# Nanobody mutations against an acylphosphatase

The target is an acylphosphatase from Alcaligenaceae.

Target sequence: MADCETVEVCVKGRVQGVGFRASALRHAHLYGVKGWVSNAANGSVELVLQGSTDAIDQMVSWLHIGPEQAQVEQVDIQRSYTDKRYDFFDIR

Starting nanobody, numbered sequentially: EVQLVESGGGVVQPGGSLRLSCAASGFTIDYYMMYWYRQAAGIERELIAAISSRGNAAYVDSVKGRFTISRDNSENTMYLQMNSLRAEDTGLYYCARNDYITVGDRRRLSGDKSWGQGTLVTVSS

Modelled complex:
Amino acid sequence: MADCETVEVCVKGRVQGVGFRASALRHAHLYGVKGWVSNAANGSVELVLQGSTDAIDQMVSWLHIGPEQAQVEQVDIQRSYTDKRYDFFDIR
Amino acid sequence: EVQLVESGGGVVQPGGSLRLSCAASGFTIDYYMMYWYRQAAGIERELIAAISSRGNAAYVDSVKGRFTISRDNSENTMYLQMNSLRAEDTGLYYCARNDYITVGDRRRLSGDKSWGQGTLVTVSS
């Protein structure tokens, strides 16, 4: 519980229609990150990441790169103080 | 004044190696995410590698396995080790630092970055 952090992330750039959500699911599984990823109406990709500080840090580092077809221009990160628990990482 | 100075560029044969340095002044790199970008002629500057303040690195597929980003906080310097260089790696290489903004009582990574002047890498047969 105390070692479980949650962050909200918005990834901007050419990030939709490039396999971003599927790749995020694979990387979240690799790093042990829970939460979700979704395409937003404004063309960004939104995520919630929950896990250890190091797991989230690994995931965020990857999010700056994205899958091969993506061009990530900006990553916005905001800590969330929710008490909600995620058991899985879902595509929404 | 925040300054980033790249060095280590040069002319190298395909298959060769170079190590780039990014010396920071005006801030300590300890708490910043750091980046390497490159720009070939006529093309937009592209991100190629990122490293978190904790040392976790990520790479674009085109350089993964060939390039290694690293940081030495005691020297206030970031590095890019480039191995197995190819003609398409030719370009001007920039280091960059993320900026932060405060929104209320929260801290957010900004999309804005502080940039160096670049160091030229030429890979020619």

Nothing here is measured: all structures and effects on binding are a model's predictions.

## Phenylalanine in place of Met33, isoleucine in place of Arg108

With these mutations in CDR1 and CDR3, predicted affinity is about unchanged. Phe33 keeps methionine's packing against target Ser61 and His64 and adds target Val60, while Ile108 trades a salt bridge with target Asp76 for simple packing. The effects may be small or may cancel. The starting design remains the parent sequence.

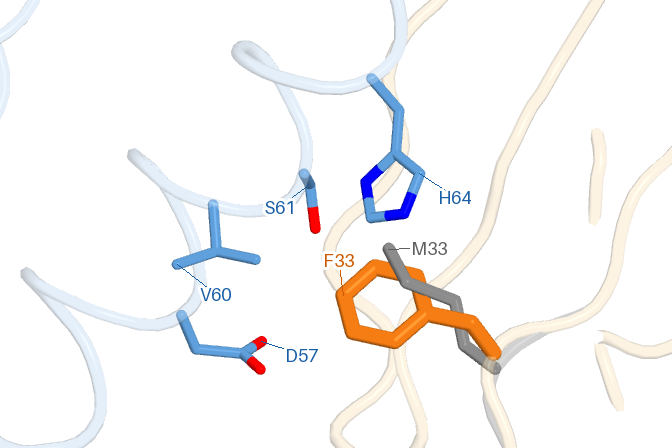
Phenylalanine (orange) in place of Met33 (gray), with target Asp57, Val60, Ser61 and His64 in blue. The close-ups each come from a single predicted structure, whose polar contacts are dashed; the text goes by what most predictions agree on, which may be fewer bonds.

## Serine in place of Asn56

This CDR2 variant is far less likely to bind, by the model. Asn56 hydrogen-bonds to target Asp54 and Asp57, lies against Gln58 and makes a backbone hydrogen bond with Ser61. The variant cannot be placed reliably, perhaps because serine is too short to sustain that network.

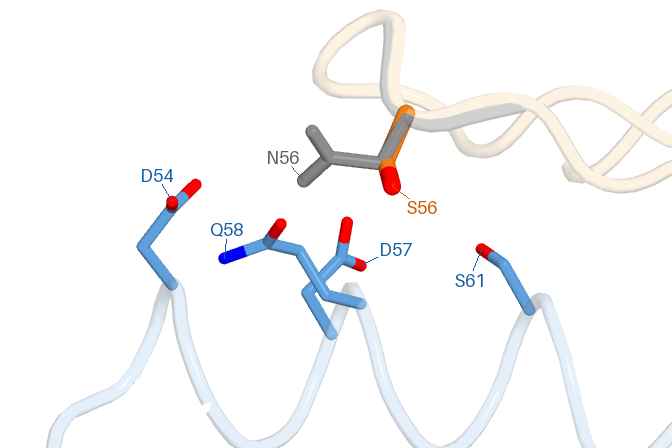
Serine in place of Asn56, overlaid on the parent pose by target Asp54, Asp57, Gln58 and Ser61.

## Leucine in place of Gly111

Predicted affinity falls with this CDR3 mutation. Gly111 only grazes target Gln74, and the variant's binding position is uncertain. The contacts explain little, though the loop may need glycine's flexibility.

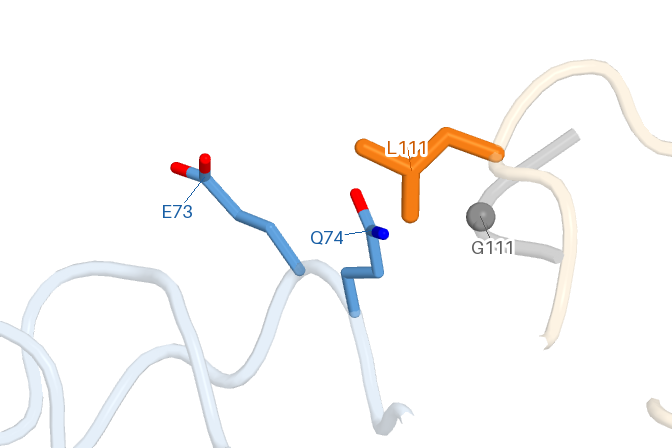
Leucine in place of Gly111, overlaid on the parent pose by target Glu73 and Gln74.

## Tyrosine in place of Leu109

This CDR3 variant is expected to be a much stronger binder and becomes the parent sequence. Leucine rests against target Ile77 alone; tyrosine also reaches His64 and forms a backbone-to-backbone hydrogen bond with Val75. Its ring plausibly bridges the target's helix and strand. Binder Ala58, Asp105 and Arg108 also gain packing against target Trp62, Gln78 and Gln74, respectively.

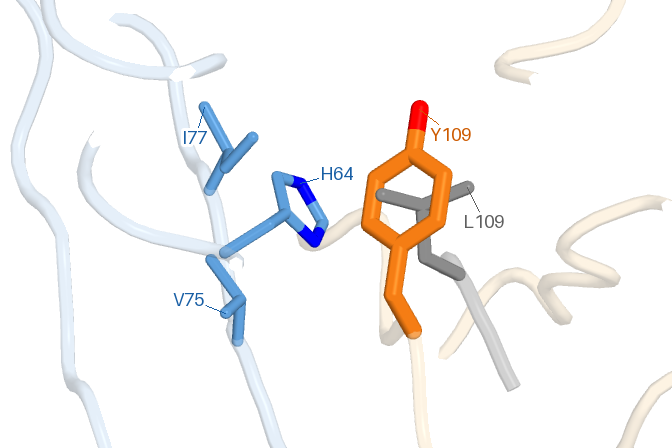
Tyrosine in place of Leu109, with the old binder overlaid on the new pose by target His64, Val75 and Ile77.

## Threonine in place of Met33

This CDR1 mutation is predicted to destabilize the complex greatly. Met33 lies against target Ser61 and His64, whereas the variant has no dependable pose. Short, branched threonine probably lacks the reach that methionine and phenylalanine share.

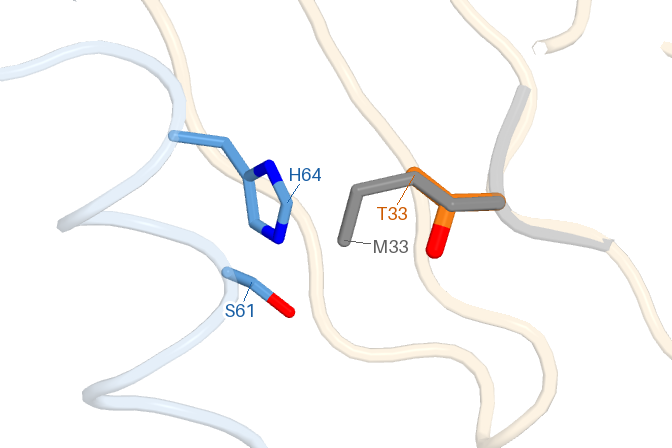
Threonine in place of Met33, overlaid on the parent pose by target Ser61 and His64.

## Isoleucine in place of Ala50, asparagine in place of Ser52

Predicted affinity falls sharply with this CDR2 pair. Ile50 adds target His64 to alanine's contact with Ile65, and Asn52 adds a hydrogen bond with target Ser61 to serine's bond with Asp57. Binder Ala58, however, loses target Trp62. The larger side chains may crowd the helix, but neither can be blamed separately.

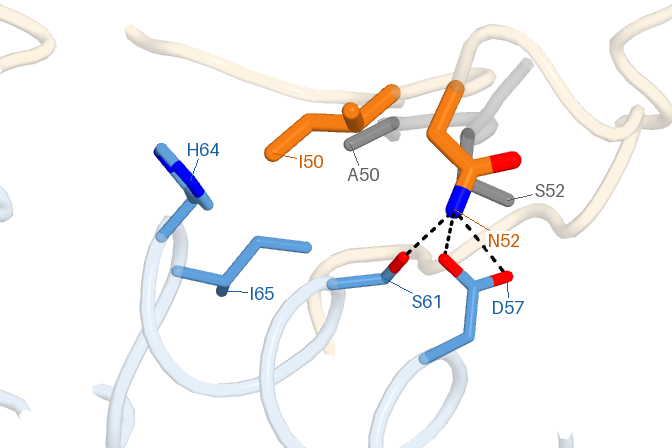
Isoleucine and asparagine in place of Ala50 and Ser52, with target Asp57, Ser61, His64 and Ile65.

## Glycine in place of both Tyr109 and Ser110

This CDR3 variant is expected to be a weaker binder. Gly109 keeps the backbone bond with target Val75 but loses His64 and Ile77, and position 110 loosens its contact with target Gln74. Packing elsewhere against target Ile65 and Gln78 also disappears. The missing ring is a plausible cause, though not isolated here.

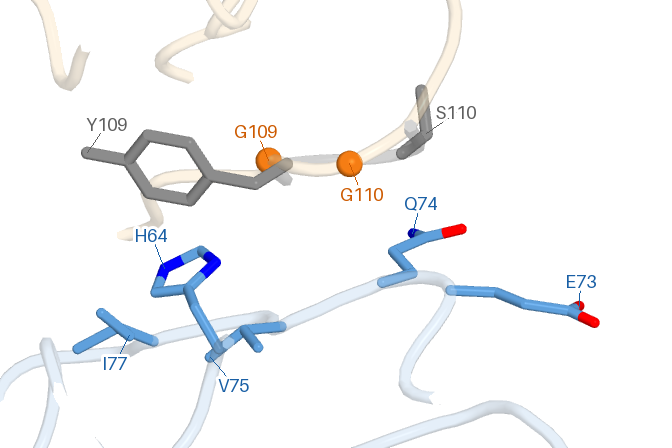
Glycines in place of Tyr109 and Ser110, with target His64, Gln74, Val75 and Ile77.

## Serine in place of Arg108, leucine in place of Tyr109

By the model, this CDR3 pair makes binding far less likely. Ser108 gives up the salt bridge with target Asp76, and Leu109 retains only the backbone bond with target Val75. Contacts with target Trp62, Ile65 and Gln78 also go. This fits the earlier preference for tyrosine over leucine, although both mutations may contribute.

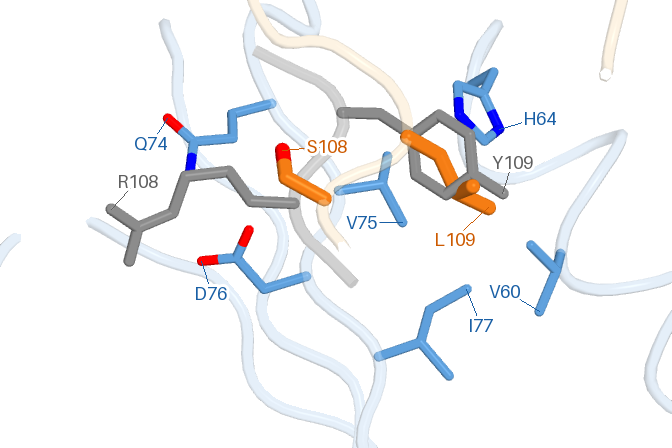
Serine and leucine in place of Arg108 and Tyr109, with target His64, Val75, Asp76 and Ile77.

## Glutamate in place of Arg54

Predicted affinity falls steeply with this CDR2 charge reversal. Arg54 forms a salt bridge with target Asp54 and rests against Asp57. Both aspartates would probably repel glutamate, and the model finds no convincing placement for the variant.

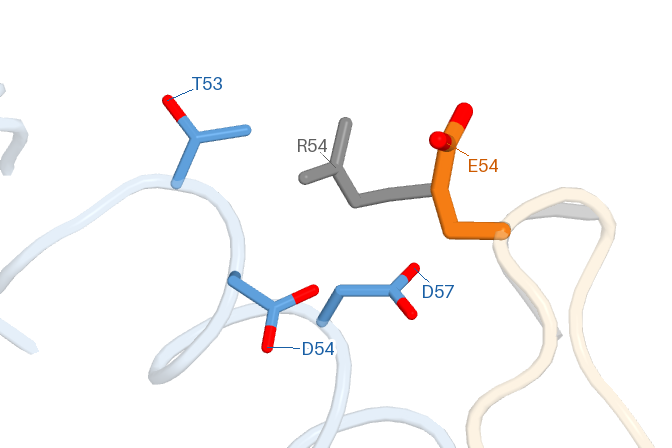
Glutamate in place of Arg54, overlaid on the parent pose by target Thr53, Asp54 and Asp57.

## Proline in place of Ile101

This CDR3 mutation is predicted to stabilize the complex and joins the parent sequence. Neither residue touches the target consistently, so proline may act by shaping the loop. Binder Asp105 shifts from target Gln78 to Arg79, gaining a backbone hydrogen bond. Binder Val60 takes over from Ala50 against target Ile65, and binder Ala58 leaves target Trp62.

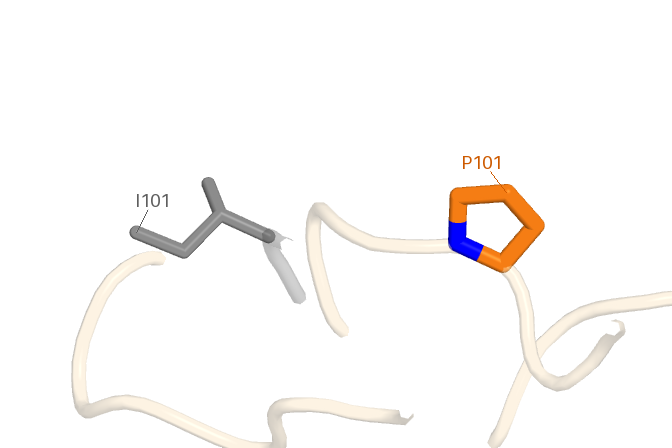
Proline in place of Ile101, with the old binder overlaid on the new pose and no target residue nearby.

## Glycine in place of Ala58

This CDR2 variant is expected to be a much weaker binder. Alanine sits against target Ser61, which glycine only brushes. Binder Val60 loses target Ile65, although binder Asn56 gains packing against target Asp57. Alanine's methyl group may help seat the helix.

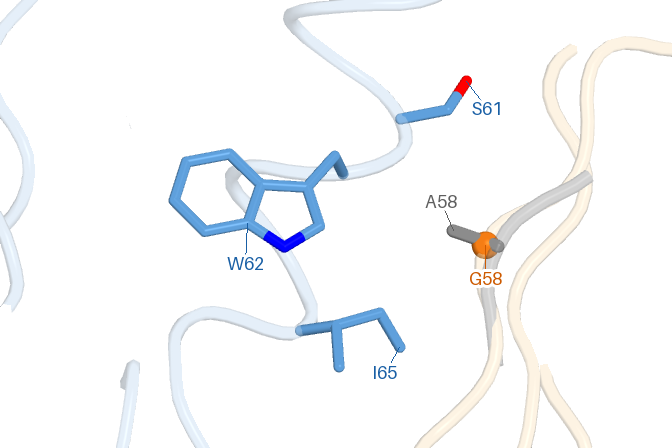
Glycine in place of Ala58, with target Ser61, Trp62 and Ile65.

## Glycine in place of Ser110, serine in place of Asp112

Predicted affinity rises, and both CDR3 mutations enter the parent sequence. Ser110 lies against target Gln74, whereas glycine merely skims Glu73 and Gln74. Position 112 has no lasting contact either way. The contacts do not explain the gain, and neither mutation can be credited alone.

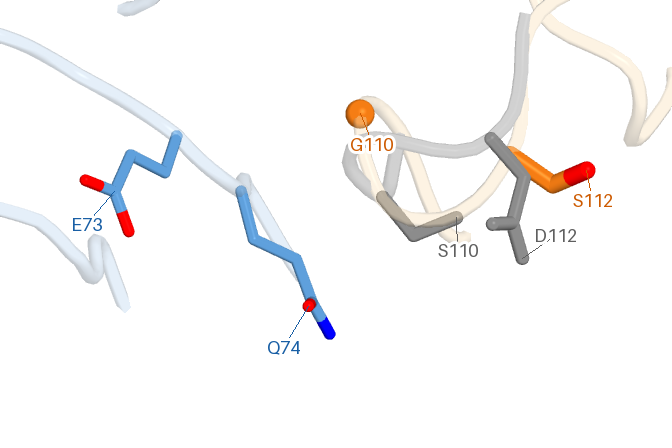
Glycine and serine in place of Ser110 and Asp112, with target Glu73 and Gln74.

## Glutamate in place of Arg106

Predicted affinity holds roughly steady, so the parent sequence stands. Either side chain at this CDR3 position only grazes target Ile77 and Gln78, which may be why its charge matters little.

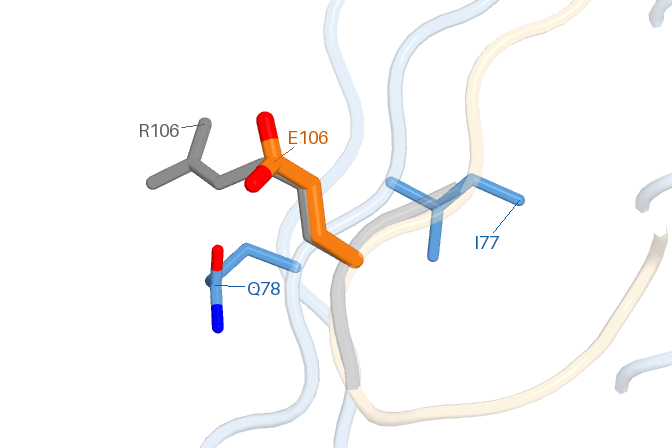
Glutamate in place of Arg106, with target Ile77 and Gln78.

## Glutamate in place of Gly110

This CDR3 mutation is predicted to destabilize the complex severely. Glutamate rests against target Gln74, which glycine hardly reaches. Its charge may be unwelcome near target Glu73 and Asp76, or its bulk may disturb the loop.

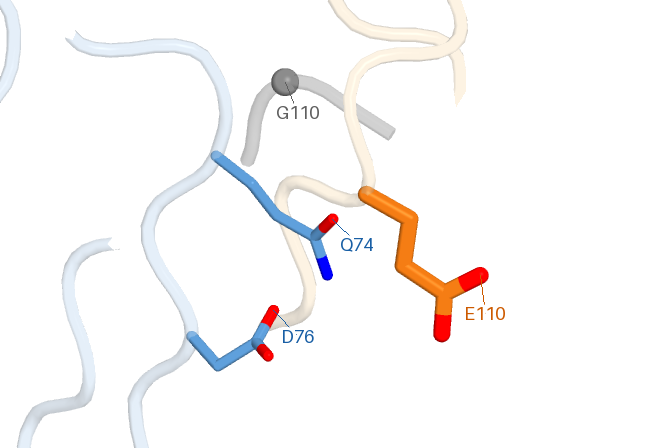
Glutamate in place of Gly110, with the old binder overlaid on the new pose by target Gln74 and Asp76.

## Asparagine in place of Tyr109

The model rates this CDR3 variant less likely to bind. Asparagine keeps the contacts with target His64 and Val75 and adds a hydrogen bond to the Val75 backbone, but loses Ile77. Binder Tyr35 also loses its hydrogen bond to target His64. The new polar contact apparently cannot replace the ring.

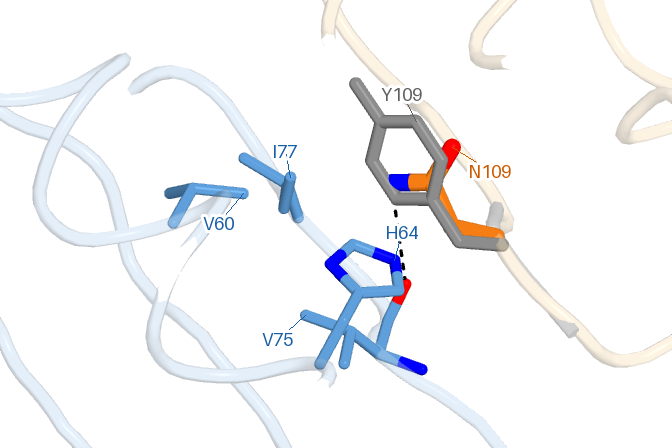
Asparagine in place of Tyr109, with target Val60, His64, Val75 and Ile77.

## Alanine in place of Tyr109

Predicted affinity falls with alanine here. It still touches target His64 and keeps the backbone bond with Val75, but loses packing against Val75 and Ile77. New contacts from binder Arg106 and Arg108 to target Gln78 and Gln74 seem unable to offset that hydrophobic loss.

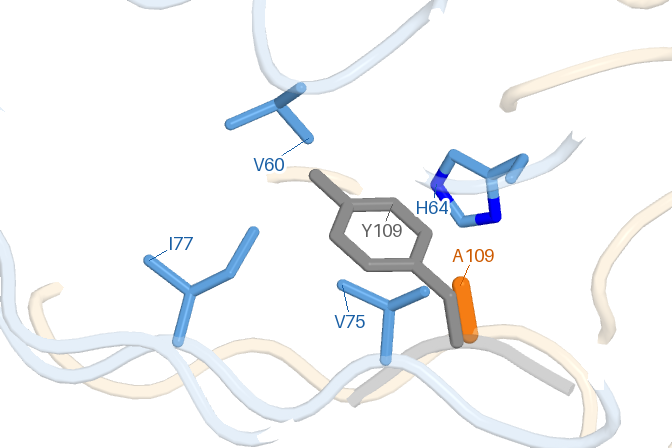
Alanine in place of Tyr109, with target Val60, His64, Val75 and Ile77.

## Valine in place of Ala58

This CDR2 variant is expected to be a weaker binder. Valine extends alanine's contact with target Ser61 to Trp62 and Ile65, but binder Asn56 loses its backbone hydrogen bond with target Ser61. The added bulk may nudge CDR2 away from the helix.

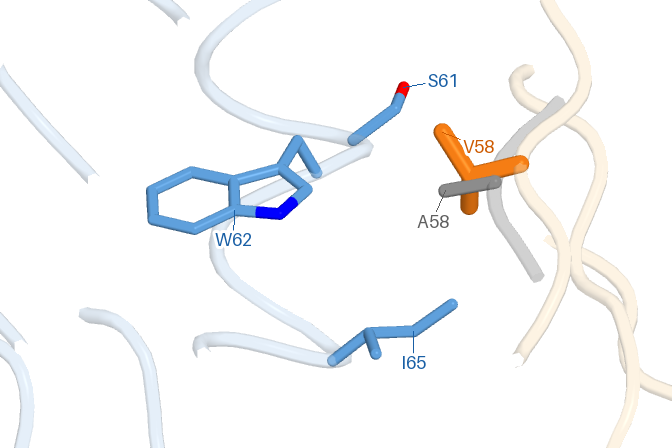
Valine in place of Ala58, with target Ser61, Trp62 and Ile65.

## Glutamate in place of Arg108

Predicted affinity is essentially unchanged, and this CDR3 mutation is not kept. In this parent sequence, Arg108 only brushes target Gln74, Val75 and Asp76. Glutamate brings a like charge near that aspartate, and binder Tyr35 loses its hydrogen bond to target His64. The contacts do not explain why this is tolerated.

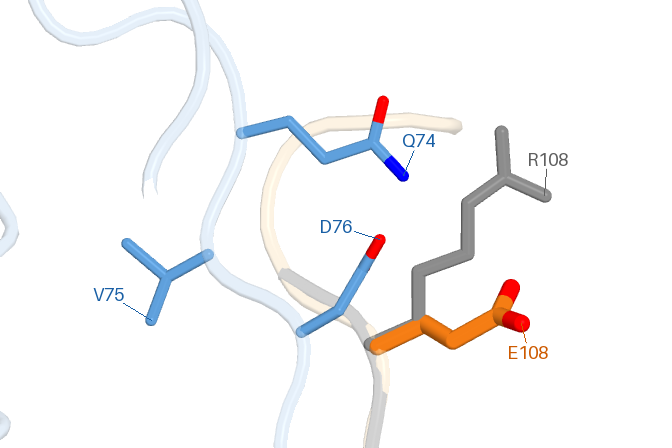
Glutamate in place of Arg108, with target Gln74, Val75 and Asp76.

## The final design and what the predictions favor

The best design carries proline in place of Ile101, tyrosine in place of Leu109, glycine in place of Ser110 and serine in place of Asp112. It is expected to be a much stronger binder than the start, and its interface is modelled with confidence.

Final sequence: EVQLVESGGGVVQPGGSLRLSCAASGFTIDYYMMYWYRQAAGIERELIAAISSRGNAAYVDSVKGRFTISRDNSENTMYLQMNSLRAEDTGLYYCARNDYPTVGDRRRYGGSKSWGQGTLVTVSS

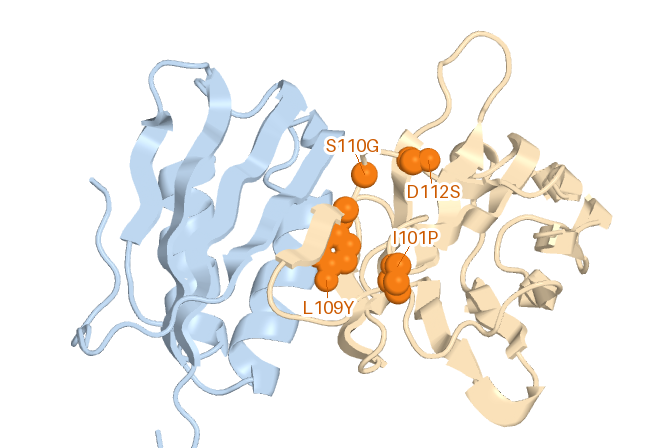
The final complex, with the target pale blue, the binder pale orange and the mutated side chains as orange spheres.

Along the target's strand, the predictions favor backbone pairing from binder Asp105, Arg107 and Tyr109 to target Arg79, Ile77 and Val75. Tyrosine at 109, whose ring also reaches target His64, is preferred over every smaller residue tried. Binder Pro101 and the Gly110–Ser112 pair appear to help indirectly, while charge at 106 and 108 matters little.

Along the target's helix, they favor positive Arg54 and hydrogen-bonding Ser52 and Asn56 on the binder, facing the acidic patch of target Asp54 and Asp57. Binder position 33 suits a long hydrophobic side chain, joining Tyr35 against target His64, and position 58 suits alanine over both glycine and valine.

The predictions argue against glutamate at binder positions 54 and 110, shorter side chains at 33 and 56, leucine at 111, and enlarging 50 and 52 together.